# Fitting a nanobody to ubiquitin-conjugating enzyme E2 C

This site on ubiquitin-conjugating enzyme E2 C poses a mixed chemical problem. Greasy side chains on a helix and a strand lie among polar groups, charges and exposed loop backbone. How can a nanobody cover the former without leaving the latter short of partners?

Target: MASPNRNPAATSVAVASKGAEPSGGAARGPVGKRLQQELVTLMMSGDKGISAFPESGNLFKWVGTTHGAAGTVYEDLRYKLSLEFPSGYPYNAPTVKFLTPCYHPNVDTQGNICLDILKDKWTAVYDVRTILLSIQSLLGEPNVDSPLNTHAAELWKNPTAFKKYLQETYSKQVSSQEP

Starting nanobody: QVQLVESGGGLVQAGGSLRLSCAASGRSFRVFLMGWYRQAPGKQRELVAAIYSGGLIHYGDFVKGRFTISRGNAKNTVYLQMNSLSVEDTAVYYCAAIVTEDDDDDDDDDDVTNYWGQGTQVTVSS

The two are predicted to dock like this:
Amino acid sequence: MASPNRNPAATSVAVASKGAEPSGGAARGPVGKRLQQELVTLMMSGDKGISAFPESGNLFKWVGTTHGAAGTVYEDLRYKLSLEFPSGYPYNAPTVKFLTPCYHPNVDTQGNICLDILKDKWTAVYDVRTILLSIQSLLGEPNVDSPLNTHAAELWKNPTAFKKYLQETYSKQVSSQEP
Amino acid sequence: QVQLVESGGGLVQAGGSLRLSCAASGRSFRVFLMGWYRQAPGKQRELVAAIYSGGLIHYGDFVKGRFTISRGNAKNTVYLQMNSLSVEDTAVYYCAAIVTEDDDDDDDDDDVTNYWGQGTQVTVSS
């Protein structure tokens, strides 16, 4: 950074004290440009029930939102997700976790998501839009044969009971701060 | 280098309104995204509103239509109109921008840099 551009990065150092956050505040080269393009594309796409934005002010860490699709037990429920992008993005997958507690066969209590495109089936042609749409689809079409949450996988067999339990736990965990 | 200067903070009674402004200045930069964050004591910084260079707008969830972000006639200036304020809106409000800076490189690897203002205090009394 120390060069005039600031950046740091070359410089972790630096740059850093004005206008940039430590280490995560500047994005050099093609990964920053790729994330910038993805953000614009996502906001212009108009896909219902998904959005994302770098709410921390760090381009490498976004908060995504997905709504349950109409016709599923998740209809009308909204979930926030964290997306954290490694420096090797898009050749390395981002880390994606639920921030809103999510009762689902493929989500554990820490918000980890069992979805193959986030792991061994990741490919550099995927993007945040694909991730959010895939998670939205996963909500309504869980993989019950290899669950992270066996209680949810068993209860999935009874949609009425699943929906009741889901809505009770969602209201308890998500609405606690609102009257 | 880019500087962000906020103004318009202050003390206001609950139910009242306040308008913040922020201007970005510097050399050889283009604003990709500009907006406002806030941080109340003991809480994490959270997004209030942001506007893209193309005009698309994103609001934080808590805004619920009470706040409006807009661009000024002068380039690289944004305003935040805050209405129906309550004590929960008391915080330091930071202007923030994501900019592309030309570093005189011979290719298209412009730097993308986040900048923050020093913040302006908004205090809502009951």

All structures here are computed, so every effect on binding is a prediction rather than a measurement. Numbering runs sequentially along each chain, without an antibody scheme. Each mutant is made from and compared with the parent, the best design so far. Mutations are always in the binder.

## Tyrosine in place of Asp108

Problem: Asp108 in CDR3 grazes target Lys33. Would tyrosine strengthen the grip?

Solution: No, predicted binding stays roughly level, and the parent is kept. The pose shifts, but Tyr108 only brushes target Gly29, Pro30 and Lys33, probably too lightly to matter.

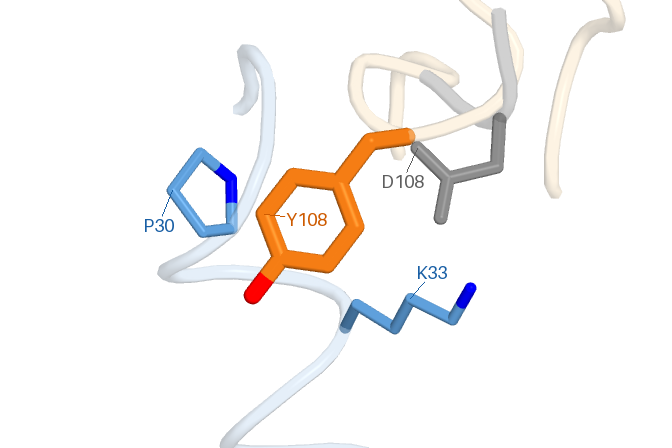
Tyrosine (orange) in place of Asp108 (gray), near target Pro30 and Lys33 (blue). The close-ups each come from a single predicted structure, whose polar contacts are dashed; some don't hold up in repeat predictions, and the text doesn't count them.

## Alanine in place of His58

Problem: His58 in CDR2 rests on target Phe53. Is alanine likely to make the binder stickier?

Solution: No, it is predicted to be far less sticky. No reliable pose emerges; a methyl group may be too small to cover the ring.

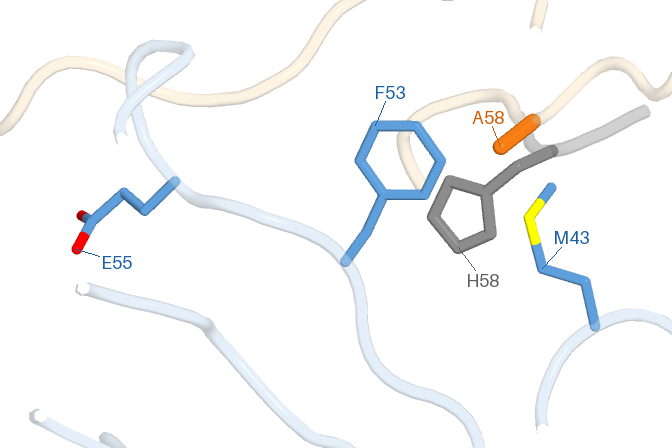
Alanine in place of His58, near target Met43, Phe53 and Glu55.

## Phenylalanine in place of Tyr52

Problem: Tyr52 in CDR2 touches target Val40. Which way does binding move with phenylalanine?

Solution: Sharply upward in the prediction, making this the parent. In a shifted pose, Phe52 nestles among target Leu39, Val40, Met43 and Phe53. Shedding the hydroxyl probably lets the ring enter this greasy patch without burying an unpaired polar group.

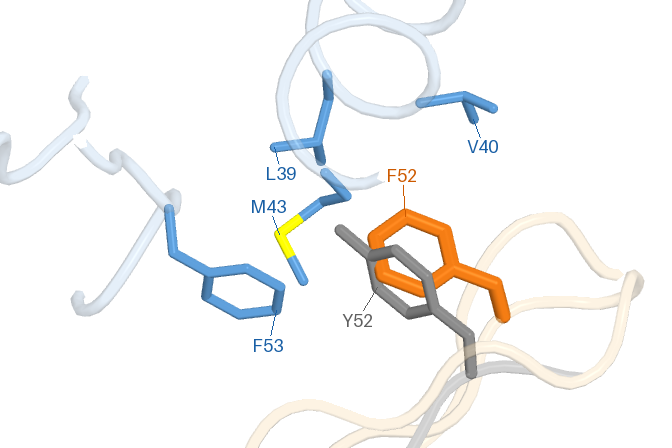
Phenylalanine in place of Tyr52, with target Leu39, Val40, Met43 and Phe53.

## Leucine in place of Ile98 and Asn114, tyrosine in place of Asp108

Problem: In CDR3, Ile98 touches target Leu59, Asn114 hydrogen-bonds to the backbone of target Gly57, and Asp108 has no steady partner. How does affinity change?

Solution: Predicted affinity falls steeply, leaving the pose uncertain. Leucine cannot supply asparagine's side-chain hydrogen bond, one possible cause.

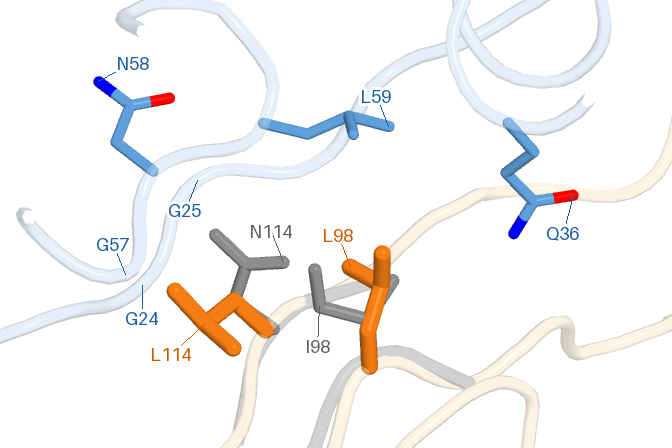
Leucine in place of Ile98 and Asn114, overlaid on the parent's pose near target Gly57 and Leu59.

## Asparagine in place of Phe32, tryptophan in place of Leu33, lysine in place of His58

Problem: Phe32 in CDR1 covers target Gln36, Leu39 and Val40, while binder Leu33 and His58 meet target Phe53, the histidine also reaching Met43. Can this mutant out-bind the parent?

Solution: Yes, it is predicted to, and it becomes the parent. Trp33 hydrogen-bonds to target Gln36 and spreads over Leu39, Phe53 and Pro54. Binder Asn32 keeps target Gln36, and Lys58 keeps Phe53. The indole's breadth and NH may suit this mixed surface, though no mutation is isolated.

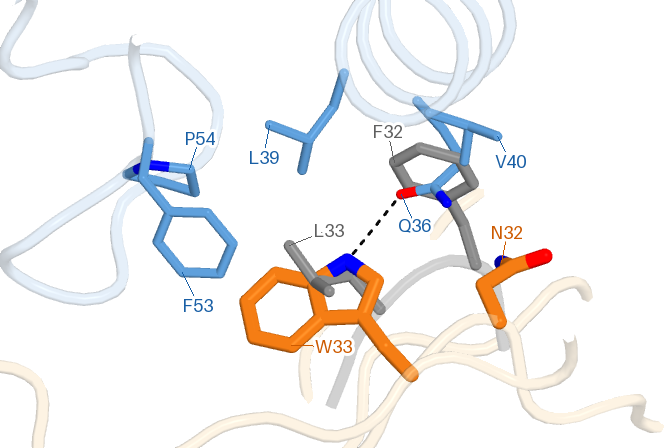
Tryptophan in place of Leu33 and asparagine in place of Phe32, near target Gln36, Leu39 and Phe53.

## Proline in place of Asn32, glycine in place of Asp107, arginine in place of Tyr115

Problem: Asn32 touches target Gln36; the CDR3 residues Asp107 and Tyr115 lack lasting contacts. Would these mutations tighten the grip?

Solution: No, the modelled grip weakens greatly, without a dependable pose. Proline and glycine might disturb the loop shapes.

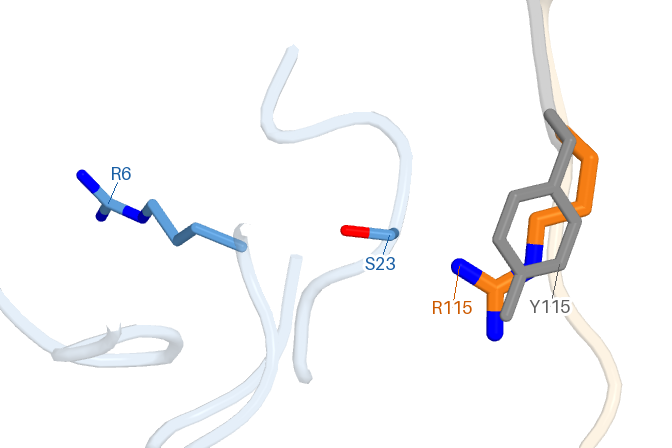
Arginine in place of Tyr115, with target Arg6 and Ser23.

## Lysine in place of Asn32, valine in place of Ala50 and Lys58

Problem: Asn32 meets target Gln36, while Ala50 and Lys58 in CDR2 lie against target Phe53. Is this mutant likely to be stickier?

Solution: No, much weaker binding is expected, and its placement is unclear. Branched valines may fit poorly around the ring.

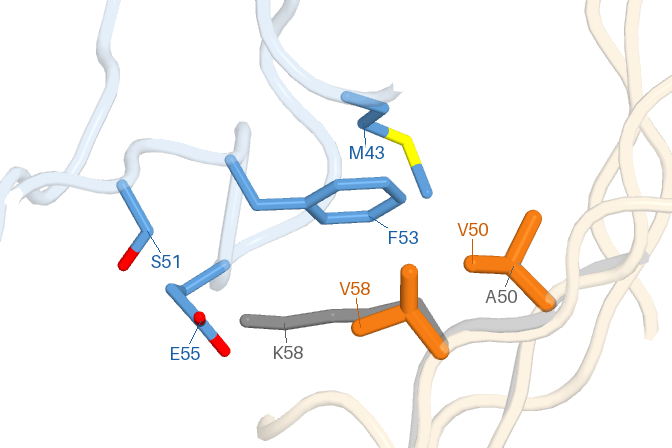
Valine in place of Ala50 and Lys58, overlaid on the parent's pose near target Phe53.

## Arginine in place of Trp33, valine in place of Leu56, serine in place of Asp110

Problem: Trp33 spans target Gln36 and Phe53, Leu56 in CDR2 covers target Met43 and Met44, and Asp110 in CDR3 skims target Gly29. Which way does binding move?

Solution: Far downward, as modelled. The binder docks differently, with Arg33 against target Met43 and Met44 and bonded to the Met43 backbone. Val56 and Ser110 find no steady partners. A charge may be unwelcome where the indole sat.

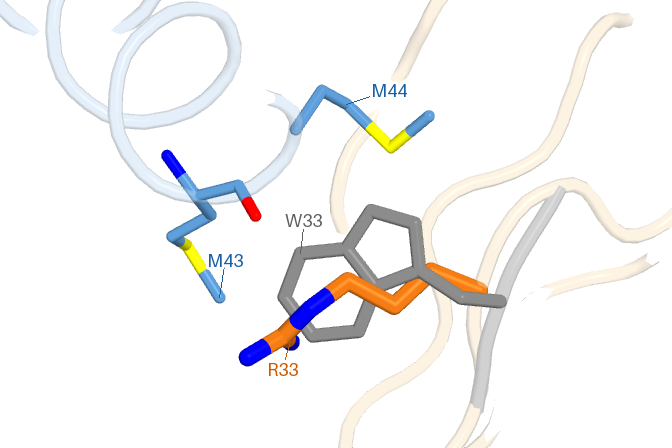
Arginine in place of Trp33 near target Met43 and Met44, with the parent overlaid on the new pose.

## Threonine in place of Asn32, leucine in place of Trp33, phenylalanine in place of Val112

Problem: Asn32 and Trp33 engage target Gln36. Val112 in CDR3 pairs backbones with target Ala27 and touches Gly32 and Lys33. What happens to affinity?

Solution: Predicted affinity drops sharply, with no trustworthy pose. Losing the indole or crowding the target helix with phenylalanine could be responsible.

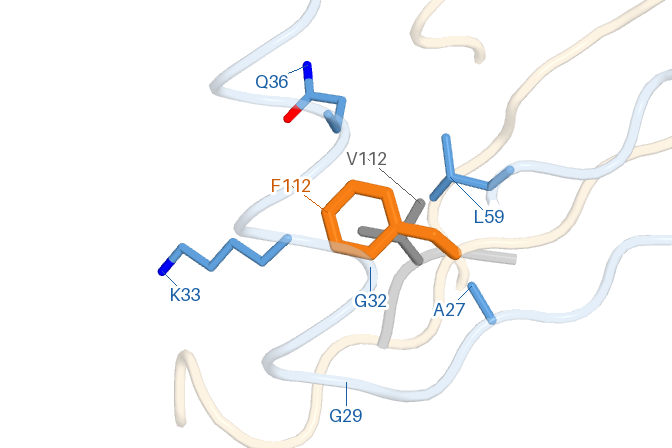
Phenylalanine in place of Val112, near target Ala27, Gly32 and Lys33.

## Phenylalanine in place of Asn32, methionine in place of Trp33, histidine in place of Lys58

Problem: Asn32 contacts target Gln36, Lys58 contacts target Phe53, and Trp33 reaches both. Can this mutant out-bind the parent?

Solution: No, it is predicted to fall far short. Phe32 regains target Leu39 and Val40, and His58 covers target Met43 and Phe53, but Met33 scarcely reaches that ring. The added packing apparently cannot replace tryptophan.

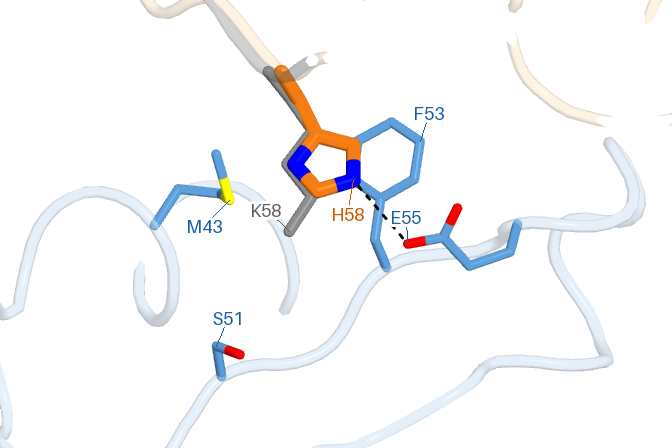
Histidine in place of Lys58, near target Met43, Phe53 and Glu55.

## Phenylalanine in place of Trp33, serine in place of Val112, leucine in place of Asn114

Problem: The old residues hydrogen-bond to target Gln36, Ala27 and Gly57, respectively. Would replacing them strengthen the grip?

Solution: No, the computed grip is much weaker. Phe33 loses steady contact, while Ser112 bonds through its backbone to target Gln36, which Leu114 merely grazes. Losing the original hydrogen bonds plausibly lets the binder slide.

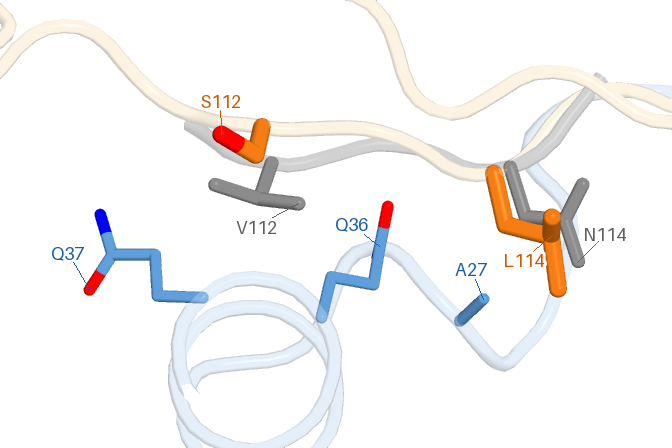
Serine in place of Val112 and leucine in place of Asn114 near target Ala27 and Gln36, with the parent overlaid on the new pose.

## Methionine in place of Phe52, isoleucine in place of Val112 and Asn114

Problem: Phe52 fills the greasy patch, while Val112 and Asn114 hold the target backbone. Is this mutant likely to be stickier?

Solution: No, it is predicted to be less sticky. In a different pose, Met52 moves to target Met44. Both isoleucines reach target Leu59, and the Ala27 bond survives, but the Gly57 bond goes. Leaving the patch may outweigh the new packing.

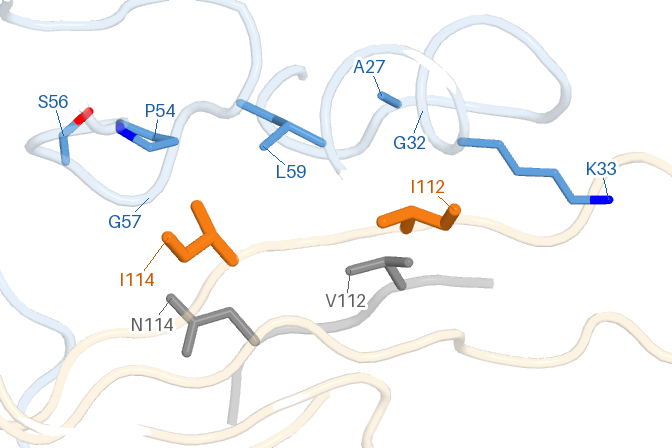
Isoleucine in place of Val112 and Asn114, near target Ala27, Gly57 and Leu59.

## Phenylalanine in place of Asn32

Problem: Asn32 leans on target Gln36. Which way does binding move with phenylalanine alone?

Solution: Steeply downward in the model, with no settled pose to explain why. Earlier parents accommodate Phe32, so its fit probably depends on other binder residues.

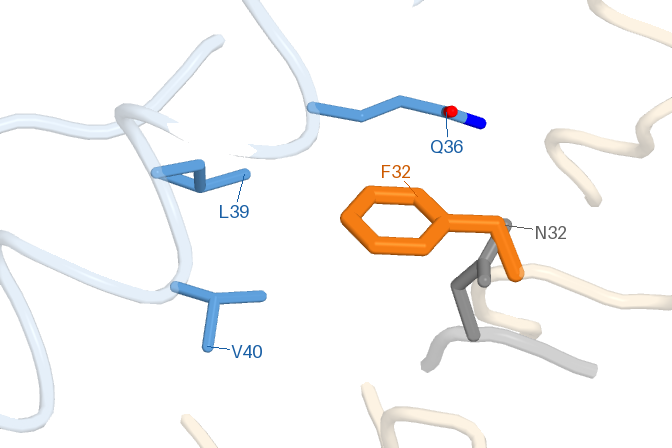
Phenylalanine in place of Asn32, near target Gln36, Leu39 and Val40.

## Methionine in place of Trp33, tyrosine in place of Phe52, aspartate in place of Gly55

Problem: Trp33 and Phe52 share target Leu39 and Phe53; Gly55 in CDR2 makes no steady contact. How does affinity respond?

Solution: Predicted affinity plunges, and the pose is unresolved. The returning hydroxyl, unfavorable earlier, and the missing indole are both suspects.

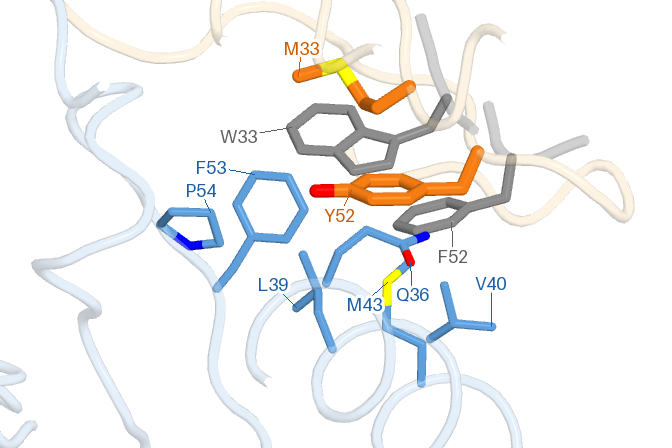
Methionine in place of Trp33 and tyrosine in place of Phe52, near target Gln36, Leu39 and Phe53.

## Phenylalanine in place of Asn32, histidine in place of Lys58, leucine in place of Thr113

Problem: Asn32 touches target Gln36, Lys58 touches target Phe53, and Thr113 in CDR3 brushes target Ala26. Can this mutant out-bind the parent?

Solution: Yes, by prediction it can, and it becomes the parent. Phe32 stays on target Gln36, His58 adds a hydrogen bond to target Glu55, and Leu113 settles against target Ala26. Together these may offset Trp33 slipping off target Leu39 and Pro54.

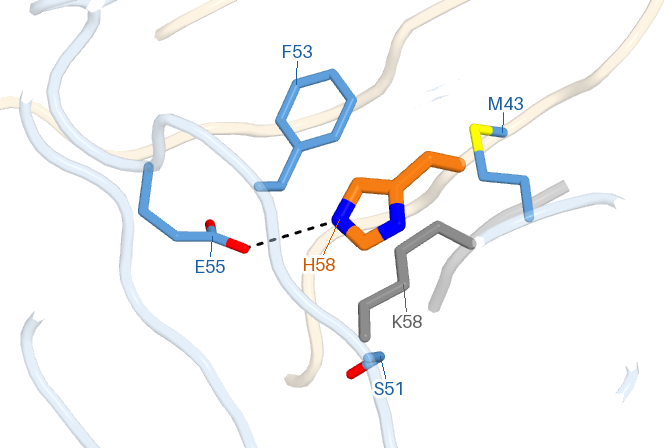
Histidine in place of Lys58, near target Phe53 and Glu55.

## Histidine in place of Phe52, tryptophan in place of Leu56, leucine in place of Asp111

Problem: Phe52 and Leu56 share target Met43. Asp111 in CDR3 lies along target Ala27 and Arg28 and bonds to the Gly29 backbone. Would these mutations improve the grip?

Solution: No, predicted binding weakens severely, with no convincing pose. Polarity in the greasy patch, extra bulk or a lost hydrogen bond could each contribute.

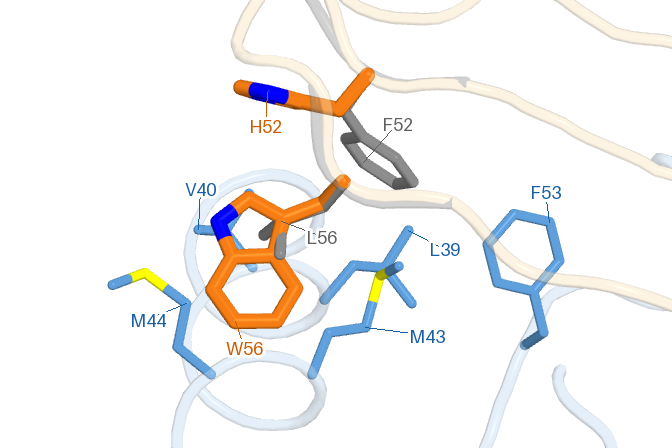
Histidine in place of Phe52 and tryptophan in place of Leu56, overlaid on the parent's pose near target Met43, Met44 and Phe53.

## Tyrosine in place of Thr100, methionine in place of Asp111, threonine in place of Val112

Problem: In CDR3, Thr100 has no steady partner, while Asp111 and Val112 bond to target Gly29 and Ala27. Is this mutant likely to be stickier?

Solution: No, it is expected to be much less sticky and cannot be placed reliably. The hold on the target loop may be disrupted.

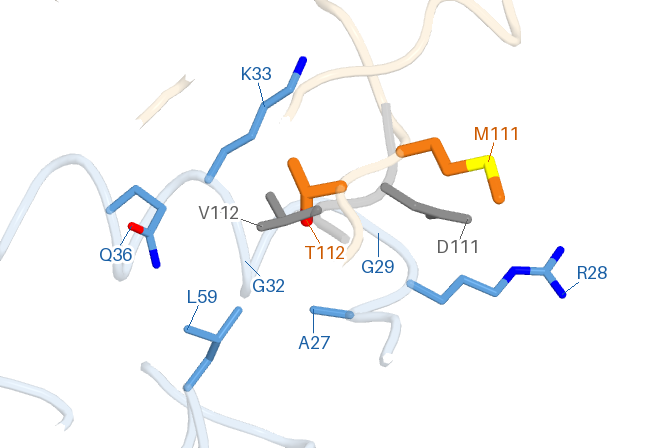
Methionine in place of Asp111 and threonine in place of Val112, near target Ala27, Arg28 and Gly29.

## Lysine in place of His58

Problem: His58 lies on target Phe53 and hydrogen-bonds to Glu55. Which way does binding move with lysine?

Solution: Predicted binding moves far downward, leaving no clear pose. Lys58 is tolerated alongside binder Asn32 but fares badly whenever paired with Phe32, suggesting that these positions are coupled.

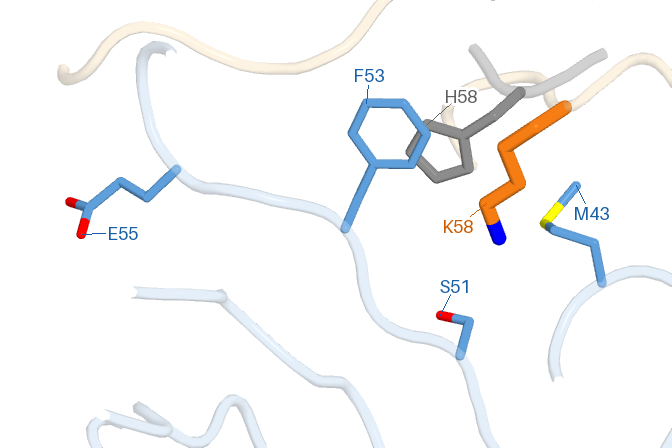
Lysine in place of His58, near target Met43, Phe53 and Glu55.

## What this target wants

The best design carries tryptophan in place of Leu33, phenylalanine in place of Tyr52 and leucine in place of Thr113. Its interface is confidently modelled, and its predicted binding far exceeds that of the start.

Final nanobody: QVQLVESGGGLVQAGGSLRLSCAASGRSFRVFWMGWYRQAPGKQRELVAAIFSGGLIHYGDFVKGRFTISRGNAKNTVYLQMNSLSVEDTAVYYCAAIVTEDDDDDDDDDDVLNYWGQGTQVTVSS

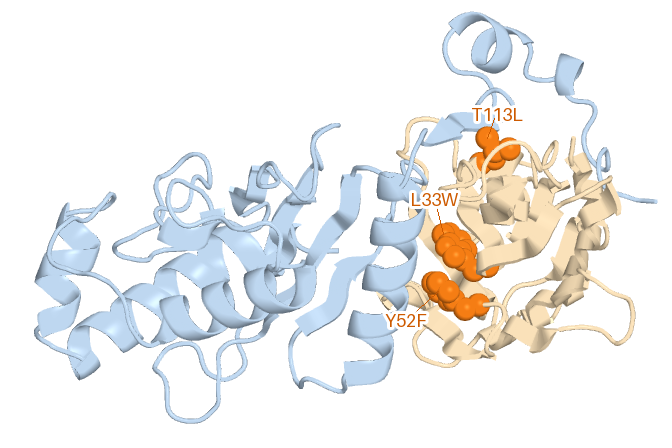
The final complex, with the target pale blue, the binder pale orange and side chains that differ from the start as orange spheres.

The predictions favor an aromatic core: binder Phe52 on the target's Leu39, Val40, Met43 and Phe53 patch, flanked by rings that also hydrogen-bond, Trp33 to target Gln36 and His58 to target Glu55. Small Ala50 and aliphatic Leu56 complete the binder's cover.

Around that core, the favored designs hold the target backbone through Asp111, Val112 and Asn114, helped by framework Tyr37, Arg45 and Leu47. Evidence for the CDR3 side chains, including Leu113, comes from combined mutations, and the framework contacts are untested.

The predictions argue against a hydroxyl on ring 52, alanine at 58, and Phe32 paired with Lys58. They also disfavor every tested combination that removes Trp33 or replaces those CDR3 anchors.